Designing a nanobody against a Chloroflexota growth inhibitor

The target, a growth inhibitor from unclassified Chloroflexota, or possibly one domain of it: MIGFNRGDVILINFVFSDESGIKLRPAIVVSSDDYHQGRNESVILAVTSRIDRLLIGDHVMADWKEAGLLYPSVATGIIRTINQDMIDRKLGTISSADMRAIDSNLHIMLNLS

The starting nanobody: QVQLVESGGGLVQAGDSLRLSCAASGRTFDISIMAWFRQAPGKEREFVAAITWRGGRTYYADSVRGRFTISKDNAKNTVNLRMNSLKSEDTAIYYCAALSVEGYGYDSSSNGGLYWGQGTQVTVSS

Co-folded model of the target and the binder:
Amino acid sequence: MIGFNRGDVILINFVFSDESGIKLRPAIVVSSDDYHQGRNESVILAVTSRIDRLLIGDHVMADWKEAGLLYPSVATGIIRTINQDMIDRKLGTISSADMRAIDSNLHIMLNLS
Amino acid sequence: QVQLVESGGGLVQAGDSLRLSCAASGRTFDISIMAWFRQAPGKEREFVAAITWRGGRTYYADSVRGRFTISKDNAKNTVNLRMNSLKSEDTAIYYCAALSVEGYGYDSSSNGGLYWGQGTQVTVSS
Repeated sequence: MIGFNRGDVILINFVFSDESGIKLRPAIVVSSDDYHQGRNESVILAVTSRIDRLLIGDHVMADWKEAGLLYPSVATGIIRTINQDMIDRKLGTISSADMRAIDSNLHIMLNLS
Repeated sequence: QVQLVESGGGLVQAGDSLRLSCAASGRTFDISIMAWFRQAPGKEREFVAAITWRGGRTYYADSVRGRFTISKDNAKNTVNLRMNSLKSEDTAIYYCAALSVEGYGYDSSSNGGLYWGQGTQVTVSS
């Protein structure tokens, strides 16, 4: 079965050793569907509701509500590789406009264009 | 809107085994992670073990790895902690915790995603 696709907005389970111990965080899948063939990893951008500290690679999402997020959100330039076993569920799908902005930011932050 | 009730605590001797159980009720469909924490007298609460509700991925604190096993029964909405080779250092109140997806929202109330049981005492005598 195909699991998650590029553009999916997902919730990720994190487990830490301190008293905050367990956390649930939104993210956007940016790895391609071809990347997912034959492996159990996905590459994601972390999502935050902190709109007051924007850095290079951050995109304030225009269509966060339609994507299934609860609050105005920033697709950050913080890239992580995660195991798909960490994904709790899909919340929705990022809009075409927000994905184009994210694609532009990926080119900039990774110096690809 | 998740309620957690622990059971299975008690007094045992070092080397013994004990099984803790935690039953969840309420909005259990929204549970993402179930976990056990513990707090010994005079110490801060510390993480023991966790299991993701979908997928069953397990996590353990280094101090219990190899001795404790966390497991779940989704049909009964329960999580269990099998504790083998108990040591006096394992003496603590053990708390069940659940993280609900409703709490992903960053600004949830005191009950907005992380729920705790009342705890069950485990005492390991040497």

The site includes nonpolar target residues L11, V15, I22, L24, P26 and L70, along with Y71, polar T48 and charged R50, D85, D88 and R89. Numbering is sequential along each chain, not by an antibody scheme. All structures and binding changes here are computed, not measured in the lab. Each variant is built from and compared with the baseline, the best design so far.

What follows from D30->Q, I31->N and V101->Y? The variant is predicted to weaken binding greatly, and no reliable pose emerges. In the start, binder V101 packs against target L11, L24 and R89, while D30 and I31 only graze the target. Tyrosine may crowd that spot, though any of the three could be responsible.

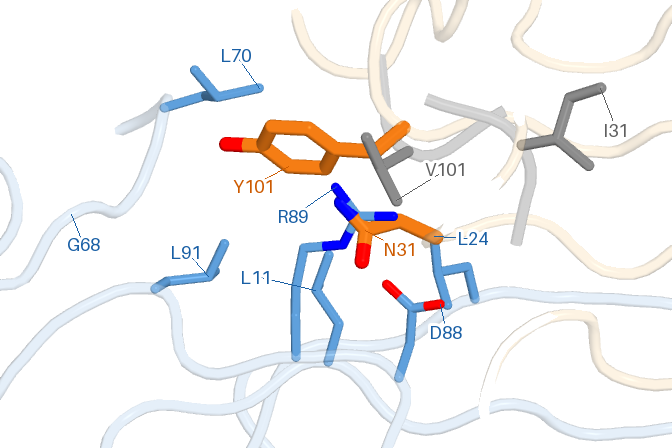
V101->Y and I31->N near target L11, L24 and R89, with old side chains gray, new ones orange and target residues blue. These views use one predicted model apiece and draw its polar contacts as dashes; the description keeps to bonds found in a majority of the models.

How do G55->R, Y106->E and D107->S fare? Together they are predicted to be beneficial and become the baseline. Where glycine made no steady contact, binder R55 packs on target D85 and hydrogen-bonds to the backbone of Q84 and I87. Binder 106 trades packing on target P26, S49 and Y71 for a hydrogen bond to T48, and 107 stays out of contact. Arginine plausibly suits the acidic D85, but the credit is shared.

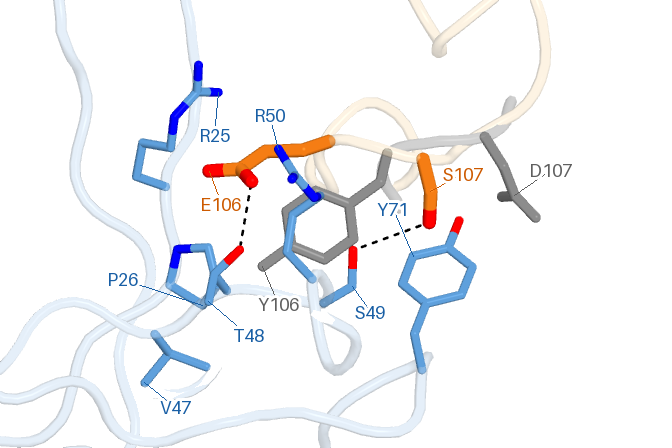
Y106->E and D107->S near target T48, R50 and Y71.

What about T52->L, R54->Y and L114->M? The combination is predicted to be neutral, so the baseline stays. Binder 52 packs on target N13 either way, and M114 sits more firmly on target I22. Tyrosine at binder 54 removes a positive charge beside target R89 but gives up packing there, so gains and losses may cancel.

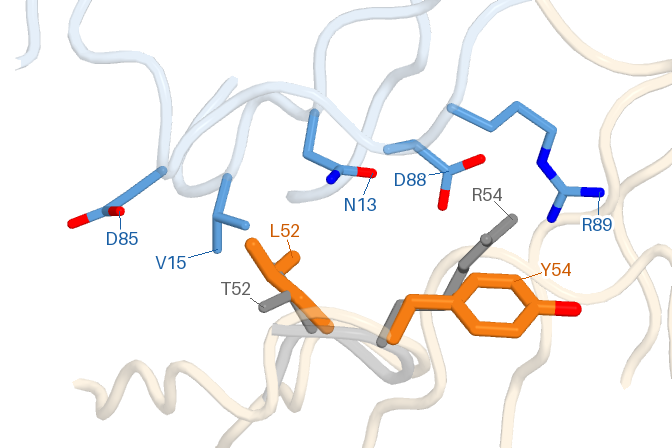
R54->Y and T52->L near target N13, D88 and R89.

What do R57->L and S108->A do? The pair is computed to be favorable and is carried forward. Binder R57 only brushes target N83, D85 and M86 in the baseline, whereas leucine packs on D85. Binder 108 makes no steady contact before or after. With binder R55 already beside D85, a compact neighbor may serve better than a second arginine.

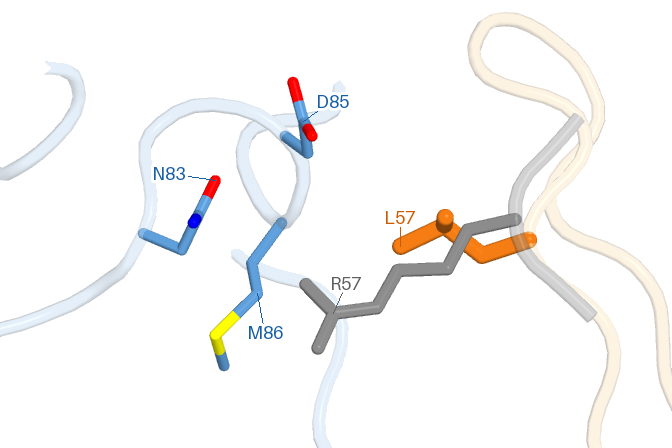
R57->L near target N83, D85 and M86.

What happens with S100->A and E102->D? They are predicted to be deleterious and are dropped. Binder 100 hardly reaches target L24 in either form. The backbone hydrogen bond from binder 102 to target Y71 disappears, as does the one between binder G105 and target L24. This suggests that even conservative substitutions can unsettle the shape of CDR3.

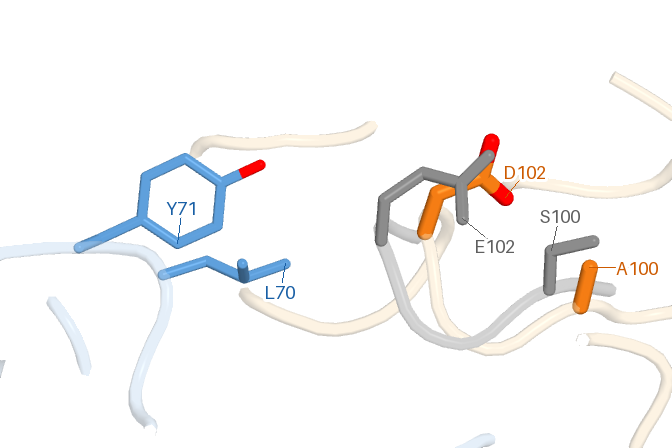
E102->D and S100->A near target L70 and Y71.

How do S32->A, I33->P and E102->D compare? They are computed to be strongly unfavorable, with no dependable pose. In the baseline, binder S32 hydrogen-bonds to target D88, I33 packs on target N13 and I22, and E102 bonds to target Y71. Alanine lacks the hydroxyl and proline restricts the backbone, so CDR1 may suffer alongside CDR3.

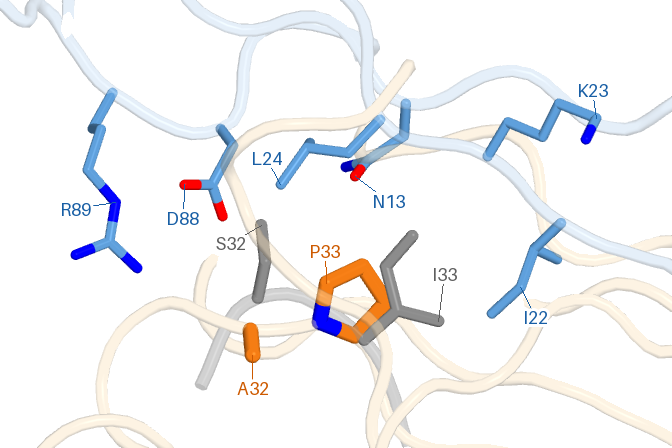
I33->P and S32->A near target N13, I22 and D88.

What is the effect of R55->I and L57->W? The pair is predicted to weaken binding and is not kept. Binder R55 has a salt bridge with target D85 and a hydrogen bond to the Q84 backbone, and isoleucine can make neither. Tryptophan at binder 57 still packs on D85, so the lost arginine is the likelier cause.

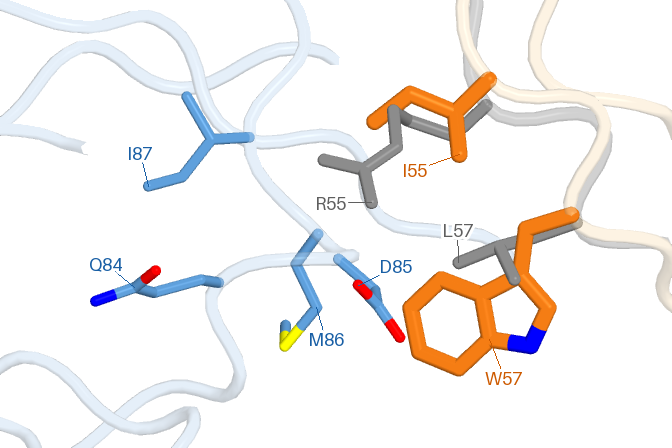
R55->I and L57->W near target Q84, D85 and I87.

And R54->K, R55->S and S100->R? This variant is predicted to be highly deleterious and cannot be placed with confidence. Serine is too short and uncharged to replace binder R55 at target D85. The variant also alters binder R54, which packs on target R89, and adds a long side chain near target L24, so the cause is unresolved.

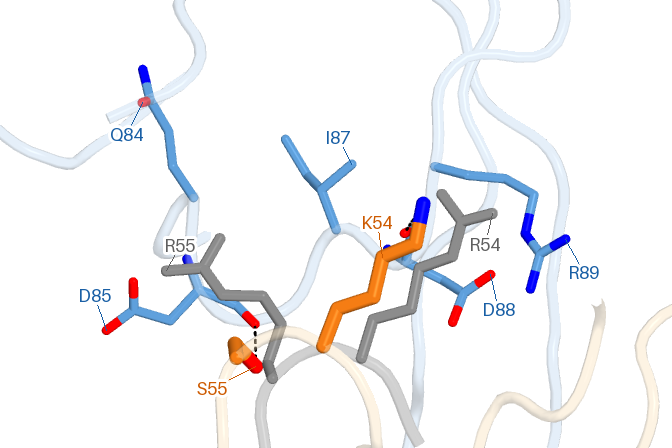
R55->S and R54->K near target D85, D88 and R89.

Where do L99->Y and Y104->N lead? Predicted binding is much weaker. Binder Y104 packs on target L11, L24, P26, L70 and Y71. Asparagine keeps the hydrogen bond to the L70 backbone and reaches L69 and S73, but abandons that broad packing. Binder 99 moves from target K23 and L24 to I22. New polar contacts apparently cannot replace the lost nonpolar ones.

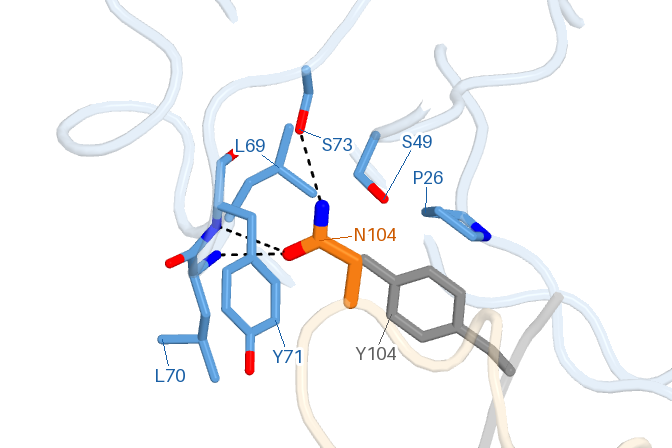
Y104->N near target P26, L69, L70 and S73.

What comes of A50->F, L99->I and Y104->F? They are computed to be very unfavorable, leaving the pose uncertain. Phenylalanine keeps the ring at binder 104 but lacks the hydroxyl that probably bonds to the target L70 backbone. Added bulk at binder 50, near target I22, or altered branching at binder 99, on target K23 and L24, could also be responsible.

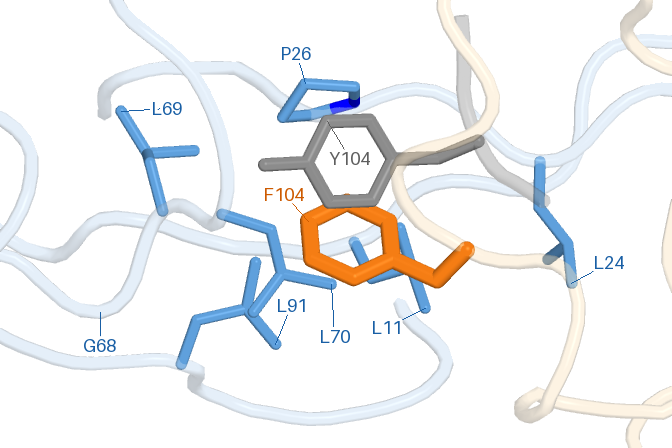
Y104->F near target L11, P26 and L70.

How does the design respond to R55->Y, S100->V and Y104->K? Binding is predicted to weaken sharply, and no convincing pose is found. Binder 55 loses the charge that pairs with target D85, while binder 104 brings a charge to the greasy patch around target L11 and L70. Either could hurt, and the part played by binder 100 is unknown.

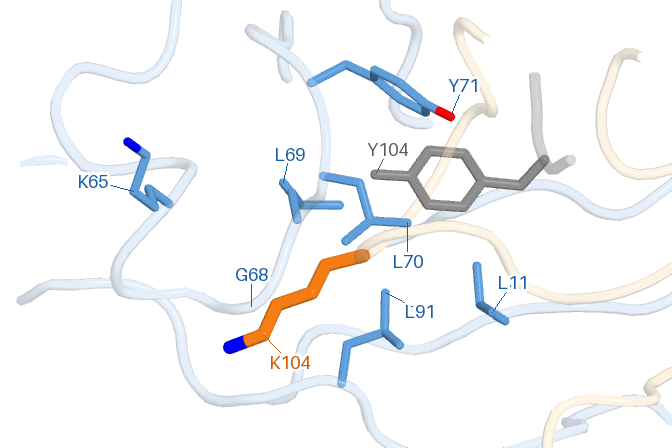
Y104->K near target L11, L70 and Y71.

What do F29->S and V101->M bring? They are predicted to strengthen binding and form the new baseline. Binder 29 keeps its backbone hydrogen bond to target R89. Binder 101 still packs on R89 but no longer on target L11, and binder S32 gains a hydrogen bond to R89. That bond may help, though the contacts do not clearly explain the gain.

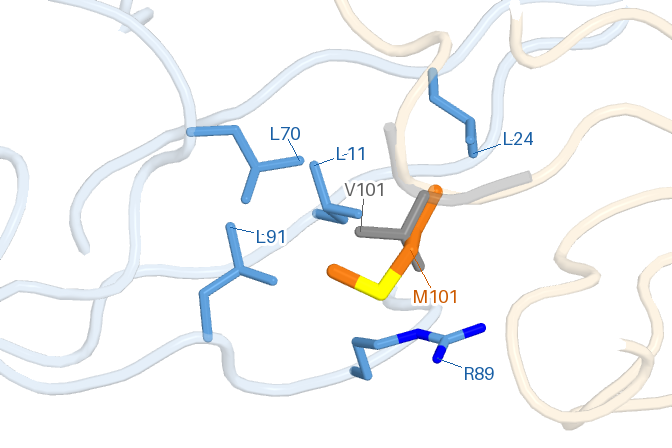
V101->M near target L11, L24 and R89.

What is the result of A50->S, Y59->M and Y104->N? The set is predicted to be severely deleterious, without a trustworthy pose. Binder A50 and Y59 both pack on target V15 in the baseline. Changing them while removing the ring at binder 104 probably disturbs two nonpolar patches at once.

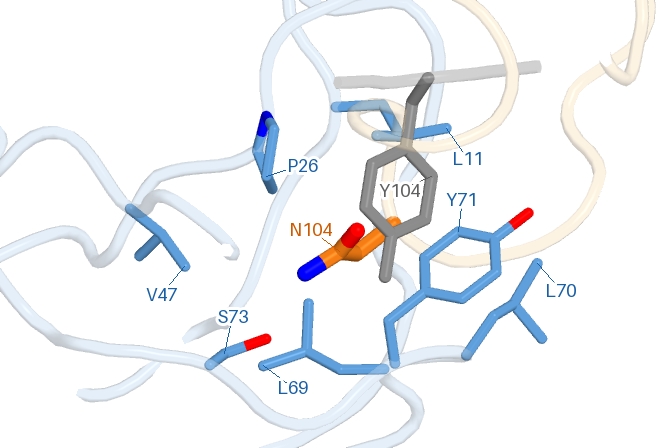
Y104->N near target P26, L70 and Y71.

How about L99->A and G103->K? The pair is computed to be unfavorable and is set aside. Binder L99 spans target I22, K23 and L24, but alanine reaches only L24, and binder 103 remains without steady contact. The pose shifts, gaining salt bridges to target D88 and R89 while losing packing on V15 and I22, seemingly a poor exchange.

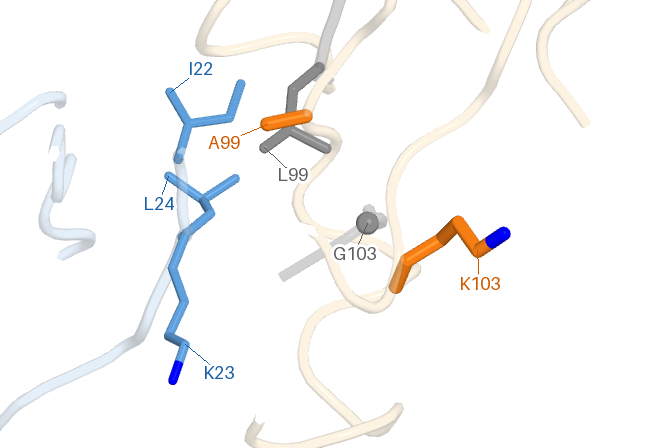
L99->A and G103->K near target I22, K23 and L24.

What changes with S29->N, A35->P and L99->I? The variant is predicted to weaken binding, so the baseline holds. Binder 29 and 35 keep their contacts with target R89 and I22, respectively, but I99 misses target K23. Binder I33 also loses packing on target N13 and L24, hinting at a looser fit in CDR1.

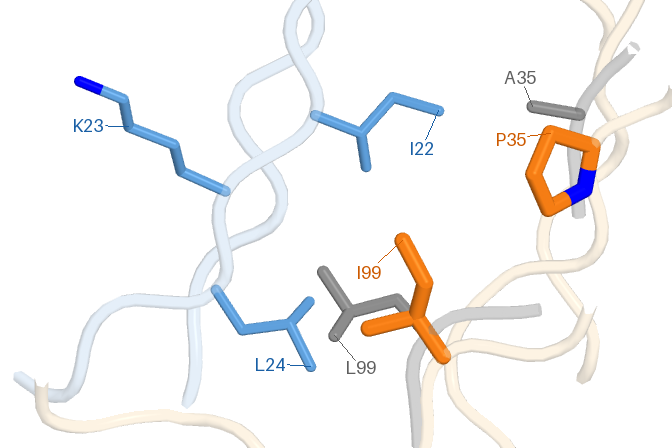
L99->I and A35->P near target I22, K23 and L24.

How do Y104->I and G105->E perform? They are computed to be strongly unfavorable. Binder I104 retains packing only on target L11 and P26 and loses the hydrogen bond to L70. Binder E105 packs on target Y71 but gives up glycine's backbone bonds to target L24 and R25. Glycine's lack of a side chain may be what lets the loop approach that strand.

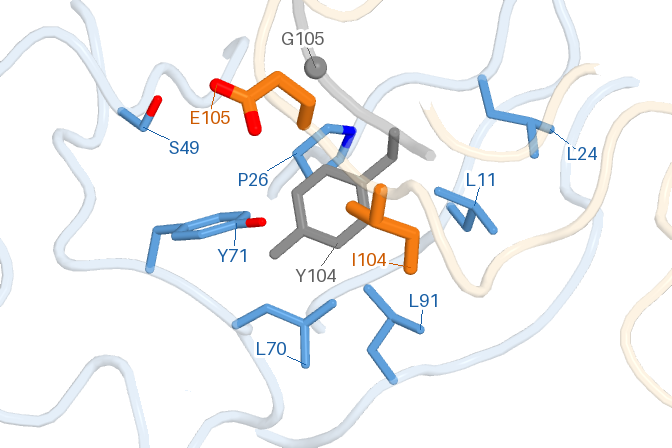
Y104->I and G105->E near target L24, P26 and Y71.

What do Y59->Q and E102->W produce? They are predicted to be deleterious and are discarded. Binder Q59 keeps packing on target V15 and adds S17. Binder W102 packs on target L70, but its backbone bond to Y71 goes, along with the bond from binder G105 to target L24. As with aspartate at 102, CDR3 may be displaced.

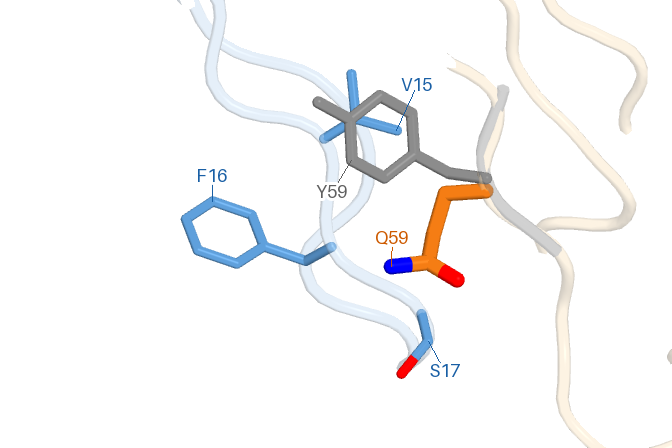
Y59->Q near target V15, F16 and S17.

What happens with S32->H and E106->D? Predicted binding weakens greatly, and the model settles on no reliable pose. Binder S32 packs on target L24 and hydrogen-bonds to D88 and R89, where histidine may not fit. Binder E106 bonds to target T48 and packs on R50, which the shorter aspartate may struggle to reach.

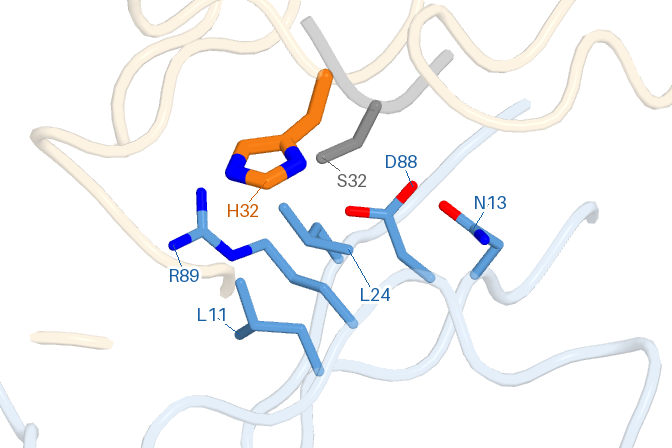
S32->H near target L24, D88 and R89.

The best design carries F29->S, G55->R, R57->L, V101->M, Y106->E, D107->S and S108->A. It has a confidently modelled interface and is predicted to bind far better than the start.

Its sequence: QVQLVESGGGLVQAGDSLRLSCAASGRTSDISIMAWFRQAPGKEREFVAAITWRRGLTYYADSVRGRFTISKDNAKNTVNLRMNSLKSEDTAIYYCAALSMEGYGESASSNGGLYWGQGTQVTVSS

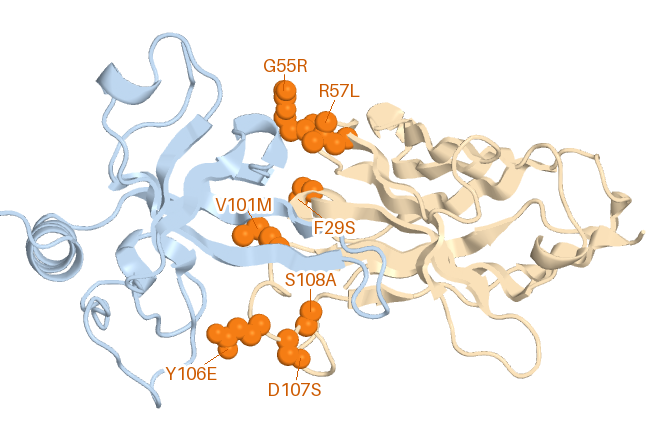
The final complex, with the target pale blue, the binder pale orange and side chains that differ from the start as orange spheres.

Because substitutions always came in groups, the roles of single positions are inferences. In CDR3, the predictions favor tyrosine at binder 104, covering target L11, L24, P26, L70 and Y71, and leucine at 99 across target I22 to L24. They favor keeping E102 and G105 with their backbone hydrogen bonds, methionine at 101 on target R89, and glutamate at 106 toward target T48 and R50.

In CDR1 and CDR2, they favor a small hydroxyl side chain at binder 32 for target D88 and R89, nonpolar I33 on target I22 and L24, and arginine at 55 with leucine at 57 against target D85. Binder A50 and Y59 are best left on target V15. They argue against replacing Y104 or R55, adding bulk at 32, putting proline in CDR1, and trading nonpolar packing or CDR3 backbone bonds for scattered new contacts.